The target is a response regulator from Micromonosporaceae.

Target sequence: MALIMVVDDDVDVRDLIELTLRTDGHDVLSANDAPEALTAMRENQPDLLVTDQMMPGMTGLELIRAMREDHTIAEIPVILLTGADKHRDLFSVDRWLEKPFSPARLRSHVQALLNRSASHRS

Starting binder: SNFSPEERMLERFLKVKRQILKKKAKEAAKKAKMHSAQGDAAGFRKSASEHFLYHGDLQETEFALRKFD

Predicted structure:
């Protein structure tokens, strides 16, 4: 069980990702844009971030950059939901999840990152 | 902005495609939520996968339309 931050400007995407992750017993925080997500992460310290890349205003990669600048949330692992525009993946992202994706693939990526964090923890 | 007749035709096509994808994405989300409420895990996985497919295509279509802004 983990606390997972989900960021996407589409309410249905957020709802369906939440339903997917709750199947494995995770708690979910959601935000509709990156500023809301940053505030929520600073206040709640989630174990993992799932963010869409294509959001109005601040993109998913810009959100990740802002997170990395804040030492209180810099180490939170990230899954970036991406579309066709992947040629700019020079930034450090823990996992990329290419659209279209299934609920099963999302659950698998989440579990893999949570397992890495557990085994990496001293 | 001055676009060729061919570019104007593409713009119109993409706008129609956007409308169709919005509808399909919404219908798939509704089905997925219905399956979840019924405890139908297989139905949820199928409908949620369809939603993510249509939503992804919608985002690509919206990205393509940006050149006409």
């Amino acid at each position: 069980m983990a606390l997972i931050m989900v960021v996407d400007d589409d309410v249905d995407v957020r709802d369906l990702i939440e339903l997917t992750l709750r199947t494995d017993g995770h708690d979910v925080l959601s935000a509709n844009d990156a500023p809301e997500a940053l505030t929520a992460m600073r206040e709640n310290q989630p174990d993992l971030l799932v963010t869409d890349q294509m959001m109005p205003g601040m993109t998913g990669l810009e959100l990740i950059r802002a997170m990395r600048e804040d030492h209180t949330i810099a180490e939170i692992p990230v899954i970036l939901l991406t579309g066709a525009d992947k040629h700019r993946d020079l930034f450090s992202v823990d996992r990329w999840l290419e659209k279209p994706f299934s609920p099963a693939r999302l659950r698998s990526h989440v579990q893999a990152l949570l397992n890495r964090s557990a085994s990496h923890r001293s | 902005s001055n676009f060729s007749p061919e570019e104007r035709m593409l713009e119109r096509f993409l706008k129609v495609k956007r409308q169709i994808l919005k509808k399909k994405a919404k219908e798939a989300a509704k089905k997925a939520k219905m399956h979840s409420a019924q405890g139908d895990a297989a139905g949820f996985r199928k409908s949620a996968s369809e939603h993510f497919l249509y939503h992804g295509d919608l985002q690509e279509t919206e990205f393509a339309l940006r050149k006409f802004d």

All structures are computed, and every effect comes from comparing predictions rather than measurements.

## Step 1

What happens to binding with the binder mutations Ala29Tyr, Lys33Ile and Phe52Met? It is predicted to fall sharply, so the starting binder remains the working design. The variant cannot be placed reliably. Originally, Lys33 forms salt bridges with target Asp12 and Asp15, while Phe52 fills a hydrophobic patch; disturbing either could be costly.

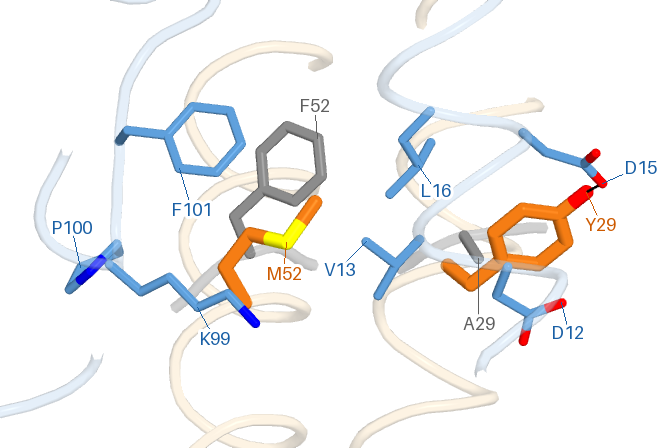
Phe52Met and Ala29Tyr near target Asp12 and Phe101, with old side chains gray, new ones orange and target residues blue. The close-ups each come from a single predicted structure, whose polar contacts are dashed; the discussion ignores those that don't recur across predictions.

## Step 2

Do Lys33Arg and Phe44Leu make a better, worse or equivalent binder? Much worse, by prediction, with no dependable pose. Arginine keeps the charge, while leucine may cover target Leu19 and Thr20 less well than phenylalanine, but their effects cannot be separated.

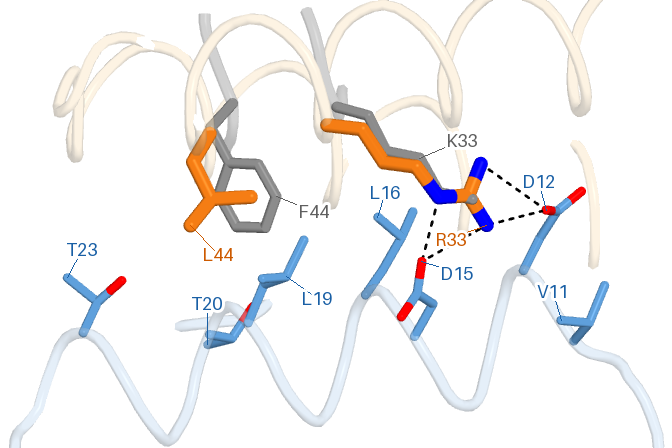
Lys33Arg and Phe44Leu near target Asp12, Asp15, Leu19 and Thr20.

## Step 3

Do Ala29Lys and His51Phe reduce the binder's hold? Yes, the predicted hold is greatly reduced. Ala29 rests against target Asp12 and His51 against target Leu16. The replacements look chemically compatible, and without a trustworthy pose the loss goes unexplained.

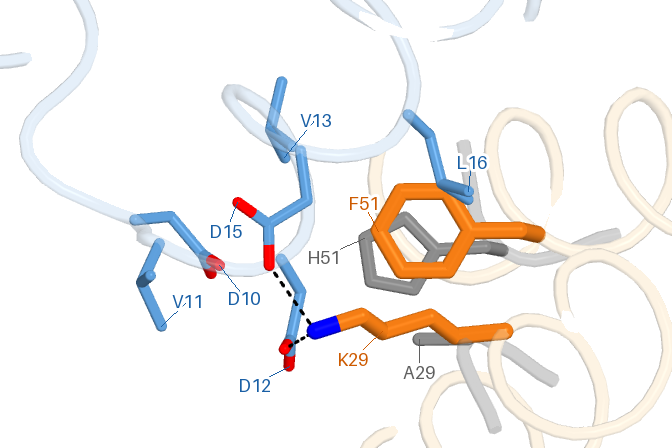
His51Phe and Ala29Lys near target Asp12, Val13 and Leu16.

## Step 4

Tighter or looser binding after Ala29Ile, Lys33Arg and Phe44Tyr? Far looser, as modelled, and the placement is uncertain. Isoleucine may crowd target Asp12 where alanine fits, and tyrosine brings a polar hydroxyl toward target Leu19.

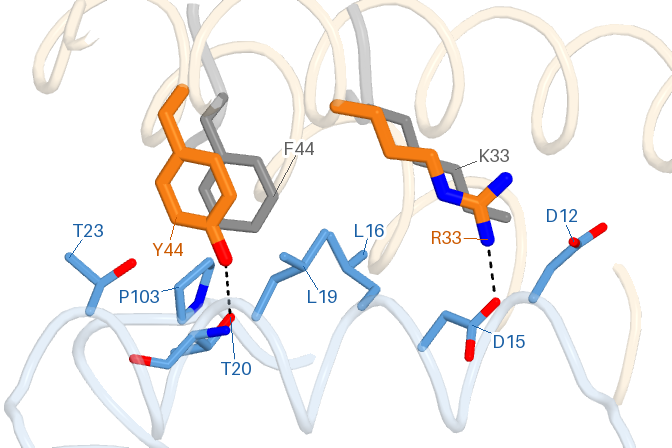
Phe44Tyr and Lys33Arg near target Asp15, Leu19 and Thr20.

## Step 5

How does binding respond to Ala29Leu and Gln59Asp? It is expected to drop steeply. Gln59 hydrogen-bonds to target Asp52, Lys99 and the Met54 backbone. A shorter aspartate might repel Asp52, or leucine might crowd target Asp12, but no clear pose emerges.

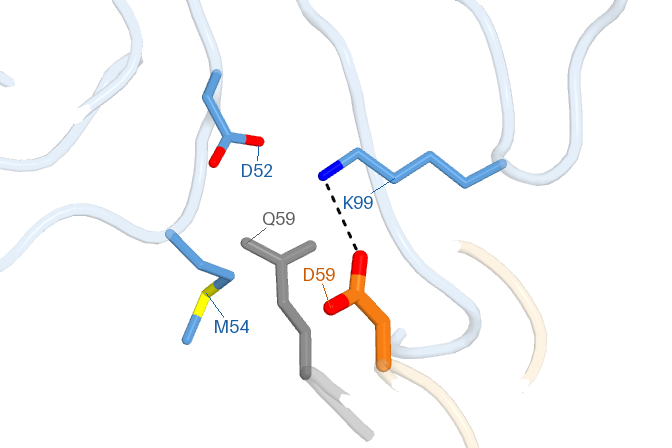
Gln59Asp near target Asp52, Met54 and Lys99.

## Step 6

Is the binder better, worse or equivalent with Lys33Arg, Ala48Glu and Glu60Met? It is predicted to be far worse, with its contacts unresolved. Little Ala48 lies against target Pro103, where a long, charged side chain may fit poorly.

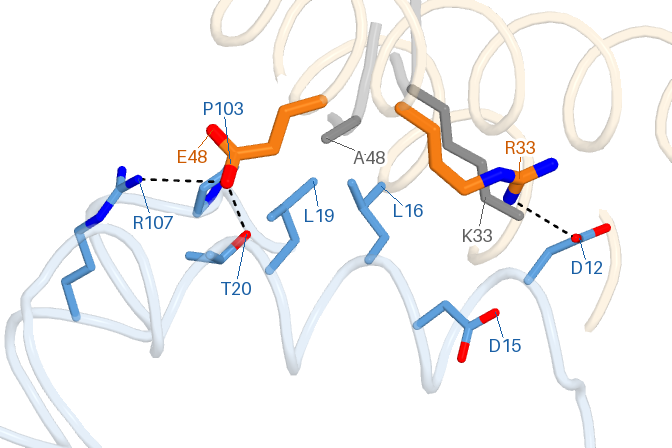
Lys33Arg and Ala48Glu near target Asp12, Asp15 and Pro103.

## Step 7

Do Lys26Glu, Leu53Phe and Gln59Leu weaken the grip? Yes, the computed grip is much weaker. No pose is reliable, but reversing Lys26's charge would turn its salt bridge with target Asp12 into repulsion, and leucine cannot supply Gln59's hydrogen bonds.

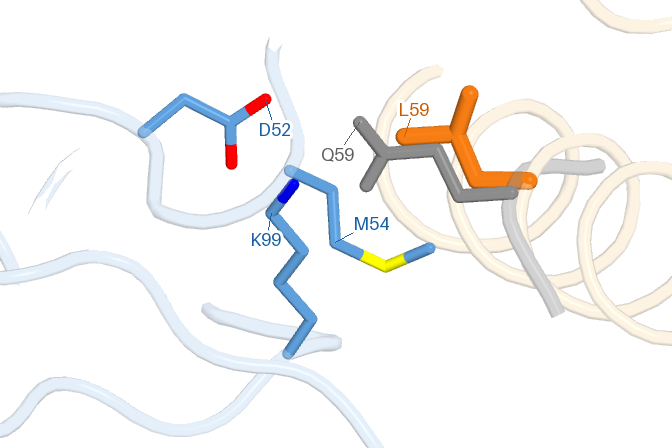
Gln59Leu, laid onto the earlier design's pose, near target Asp52, Met54 and Lys99.

## Step 8

Is binding tighter or looser with Phe44Tyr, Leu53Phe and Gln59Leu? Much looser is the prediction, and the binder finds no settled position. The larger side chains may upset the fit of Phe44 against target Leu19 and Thr20, or of Leu53 against target Pro100.

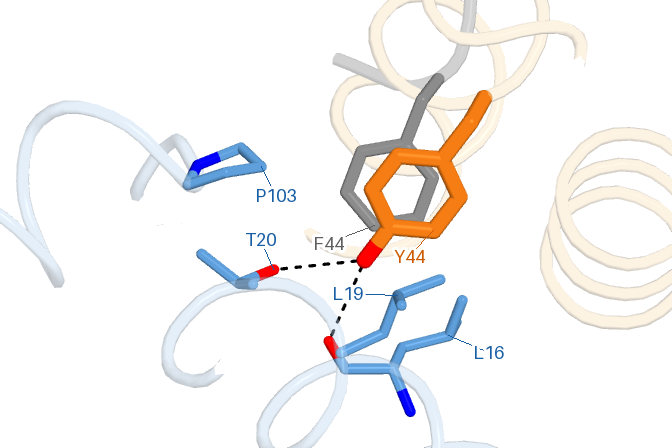
Phe44Tyr near target Leu16, Leu19, Thr20 and Pro103.

## Step 9

What happens to binding with Arg45Glu, Ser49Asp and His51Phe? It is predicted to rise, and all three mutations enter the working design.

Arg45 only grazes target Pro103, whereas Glu45 packs against it and forms a salt bridge with target Arg107. Asp49 settles against target Ser102. Phe51 extends histidine's contact with target Leu16 to Asp12 and Val13. Charge matching and broader nonpolar packing may both help, though no mutation can be credited alone.

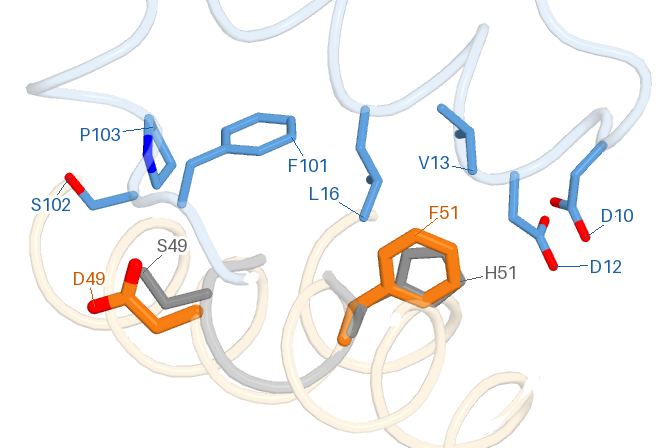
His51Phe and Ser49Asp near target Val13, Leu16 and Ser102.

## Step 10

Better, worse or equivalent after Ala32Arg and Phe63Ile? Far worse in the prediction, with no credible pose. Ala32 sits against hydrophobic target Leu16, probably a poor place for a bulky charge, and isoleucine removes the ring that meets target Met54.

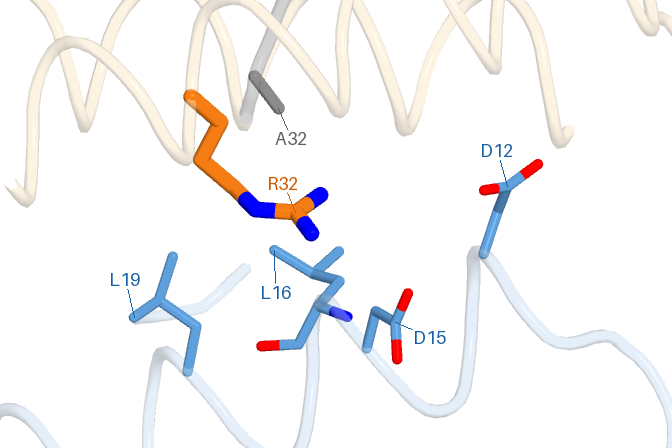
Ala32Arg near target Asp15, Leu16 and Leu19.

## Step 11

Do Lys33His, Glu45Ala and Glu60Asp lessen the hold? Yes, the modelled hold weakens. His33 still touches target Asp15 and Leu16 but loses lysine's salt bridges, and Ala45 gives up target Pro103 and Arg107. Position 60 has little contact to lose, so lost charge pairing is the likelier cause.

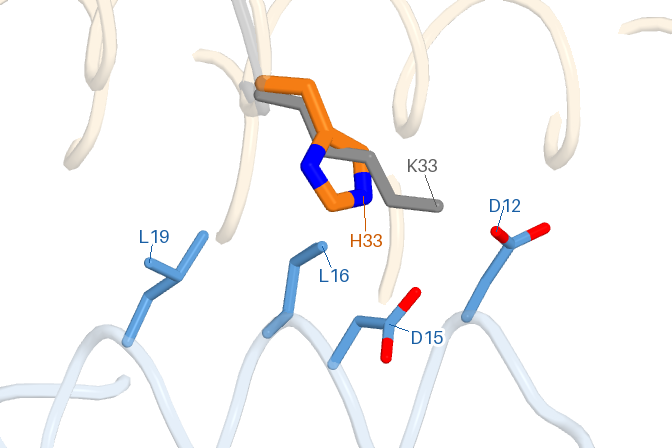
Lys33His near target Asp12, Asp15 and Leu16.

## Step 12

Tighter or looser with Ser36Leu and Phe63Trp? Looser, by prediction. Leu36 packs against target Leu19, which serine hardly reaches, and Trp63 keeps the contact with target Met54. These contacts do not explain the decline.

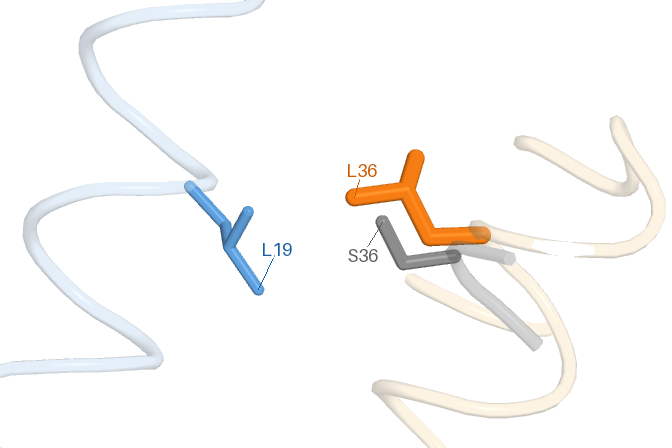
Ser36Leu beside target Leu19.

## Step 13

Where does binding go with Asp49Ser and Gly56Ala? It is predicted to go up, and the working design takes both mutations.

Restored Ser49 only brushes the target, while Ala56 adds a methyl group against target Pro100. Alanine also favors a helix more than glycine does, which may steady the binder's second helix. Elsewhere, Glu45 trades its salt bridge for packing and a backbone hydrogen bond with target Ala104, and Phe52 loses target Leu16. Either mutation could drive the gain.

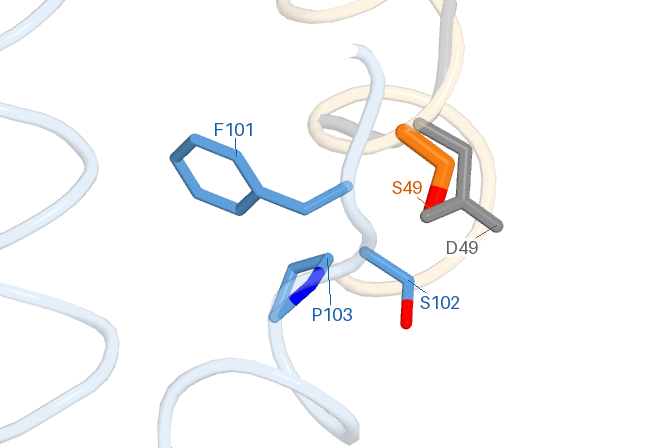
Asp49Ser near target Phe101, Ser102 and Pro103.

## Step 14

Do Lys33Leu, Glu45Arg and Ala48Gln leave the binder better, worse or equivalent? Much worse, as computed, and its placement is unreliable. Leucine cannot pair with the target's aspartates, Arg45 might repel target Arg107, and glutamine may crowd target Pro103.

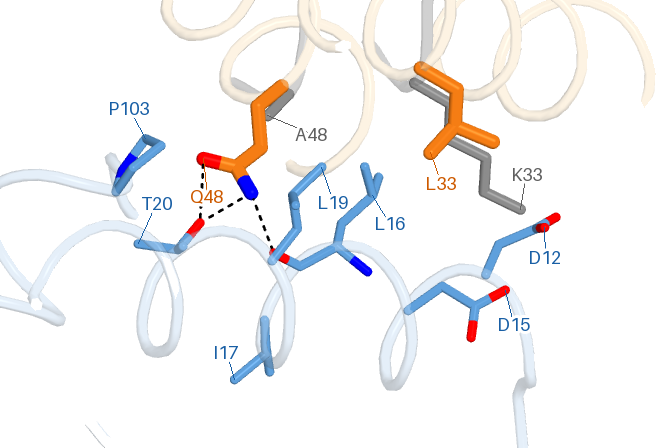
Ala48Gln and Lys33Leu near target Asp12, Asp15 and Pro103.

## Step 15

Do Leu53Ile and Phe63Ala reduce the hold? No, the predicted hold is about the same, and the working design stays as it is. Ile53 still meets target Pro100, while Ala63 loses target Met54. Phe52 also loses target Pro103, and Gln59 its hydrogen bond to target Asp52. The ring at position 63 appears dispensable here.

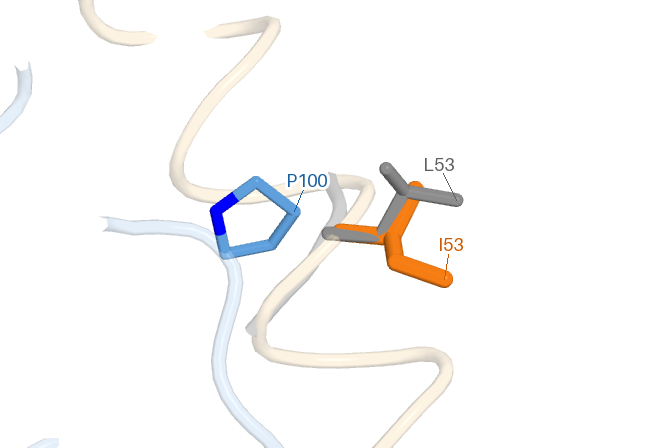
Leu53Ile beside target Pro100.

## Step 16

Does binding tighten or loosen after Phe44Met and Phe51Asn? It is expected to loosen. Met44 merely skims the target where phenylalanine covers Leu19, Thr20 and Pro103. Asn51 keeps target Leu16 but loses Asp12 and Val13. New contacts from binder Glu45 and Phe52 apparently cannot make up for the missing rings.

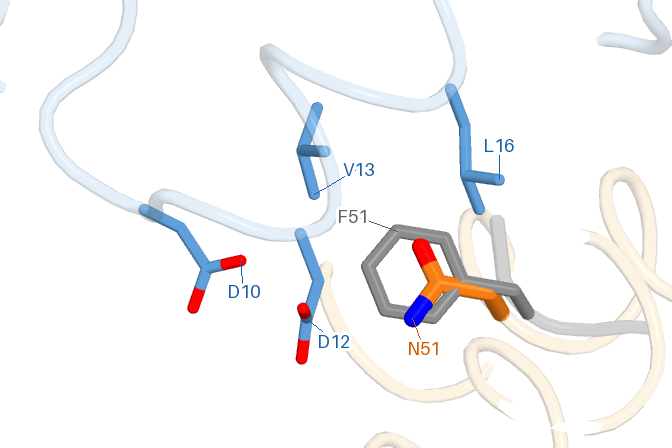
Phe51Asn near target Asp12, Val13 and Leu16.

## Step 17

What do Lys33Asn and Phe52Val do to binding? Predicted binding falls a long way, leaving no convincing pose. Asparagine lacks lysine's charge, and valine is probably too short to span target Ile17, Phe101 and Pro103 as Phe52 does.

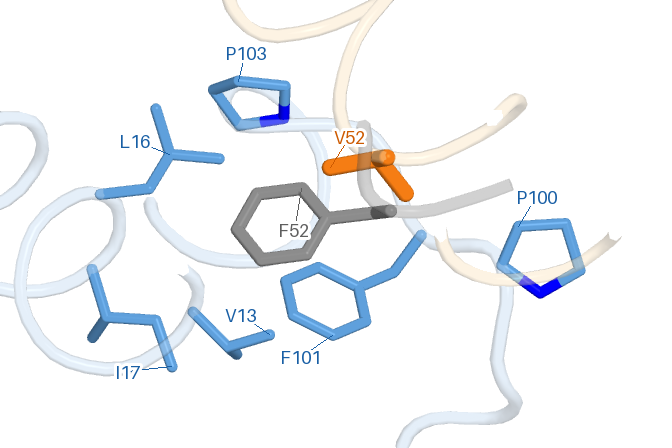
Phe52Val near target Ile17, Phe101 and Pro103.

## Step 18

Better, worse or equivalent with Lys33Arg and Gln59Met? Roughly equivalent by prediction, so neither is kept. Arg33 preserves the salt bridges to target Asp12 and Asp15, suggesting that arginine alone need not explain the earlier losses. Met59 drops the hydrogen bonds to target Asp52 and Lys99 at little apparent cost.

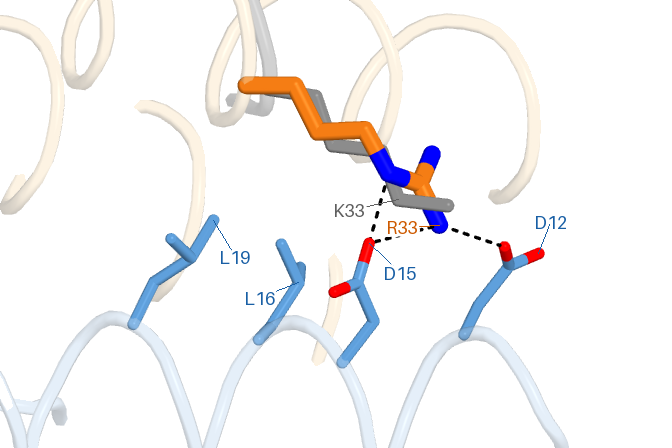
Lys33Arg near target Asp12 and Asp15.

## Step 19

Do Lys33Ser and Ser49Val weaken the hold? Yes, the predicted hold is far weaker. Ser33 loses the salt bridges and scarcely reaches the target. Val49 packs against target Ser102, while Phe52 shifts from target Ile17 and Pro103 to Pro100. Both the lost charge and the altered packing may contribute.

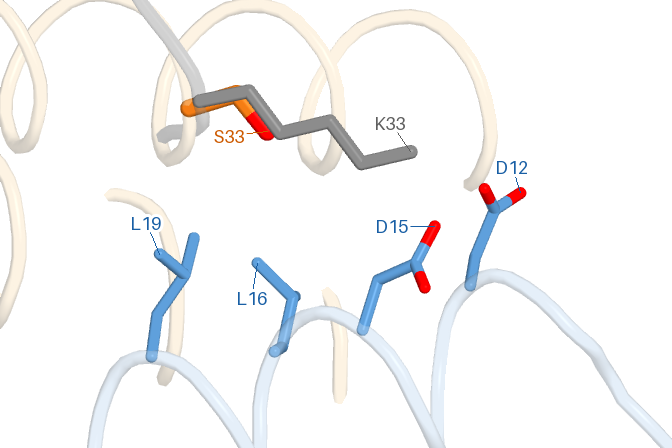
Lys33Ser near target Asp12, Asp15 and Leu16.

## What the target wants

The best design comes from step 13. It differs from the start by Arg45Glu, His51Phe and Gly56Ala, and is predicted to bind far better, with a confidently modelled interface.

Final binder: SNFSPEERMLERFLKVKRQILKKKAKEAAKKAKMHSAQGDAAGFEKSASEFFLYHADLQETEFALRKFD

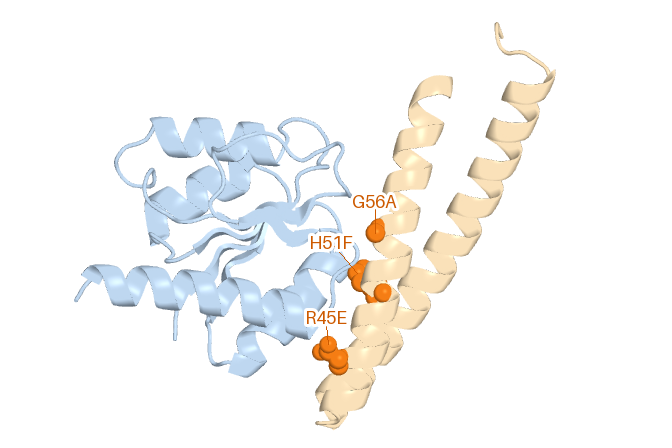
The final complex, with the target pale blue, the binder pale orange and side chains that differ from the start as orange spheres.

The predictions favor positive charge on the binder's first helix: Lys26 facing target Asp12, and lysine or perhaps arginine at 33 facing target Asp12 and Asp15. On the second helix they favor phenylalanines at 44, 51 and 52, covering the target's hydrophobic surface around Val13, Leu16, Ile17, Leu19, Phe101 and Pro103. Glutamate at 45 suits target Pro103 and Ala104, while alanine at 56 and leucine or isoleucine at 53 suit target Pro100. Binder positions 59 and 63 seem less essential.

The predictions disfavor removing those positive charges, replacing those three rings, or enlarging the closely packed binder alanines at 29, 32 and 48. Because every step combines mutations, each of these preferences remains an inference.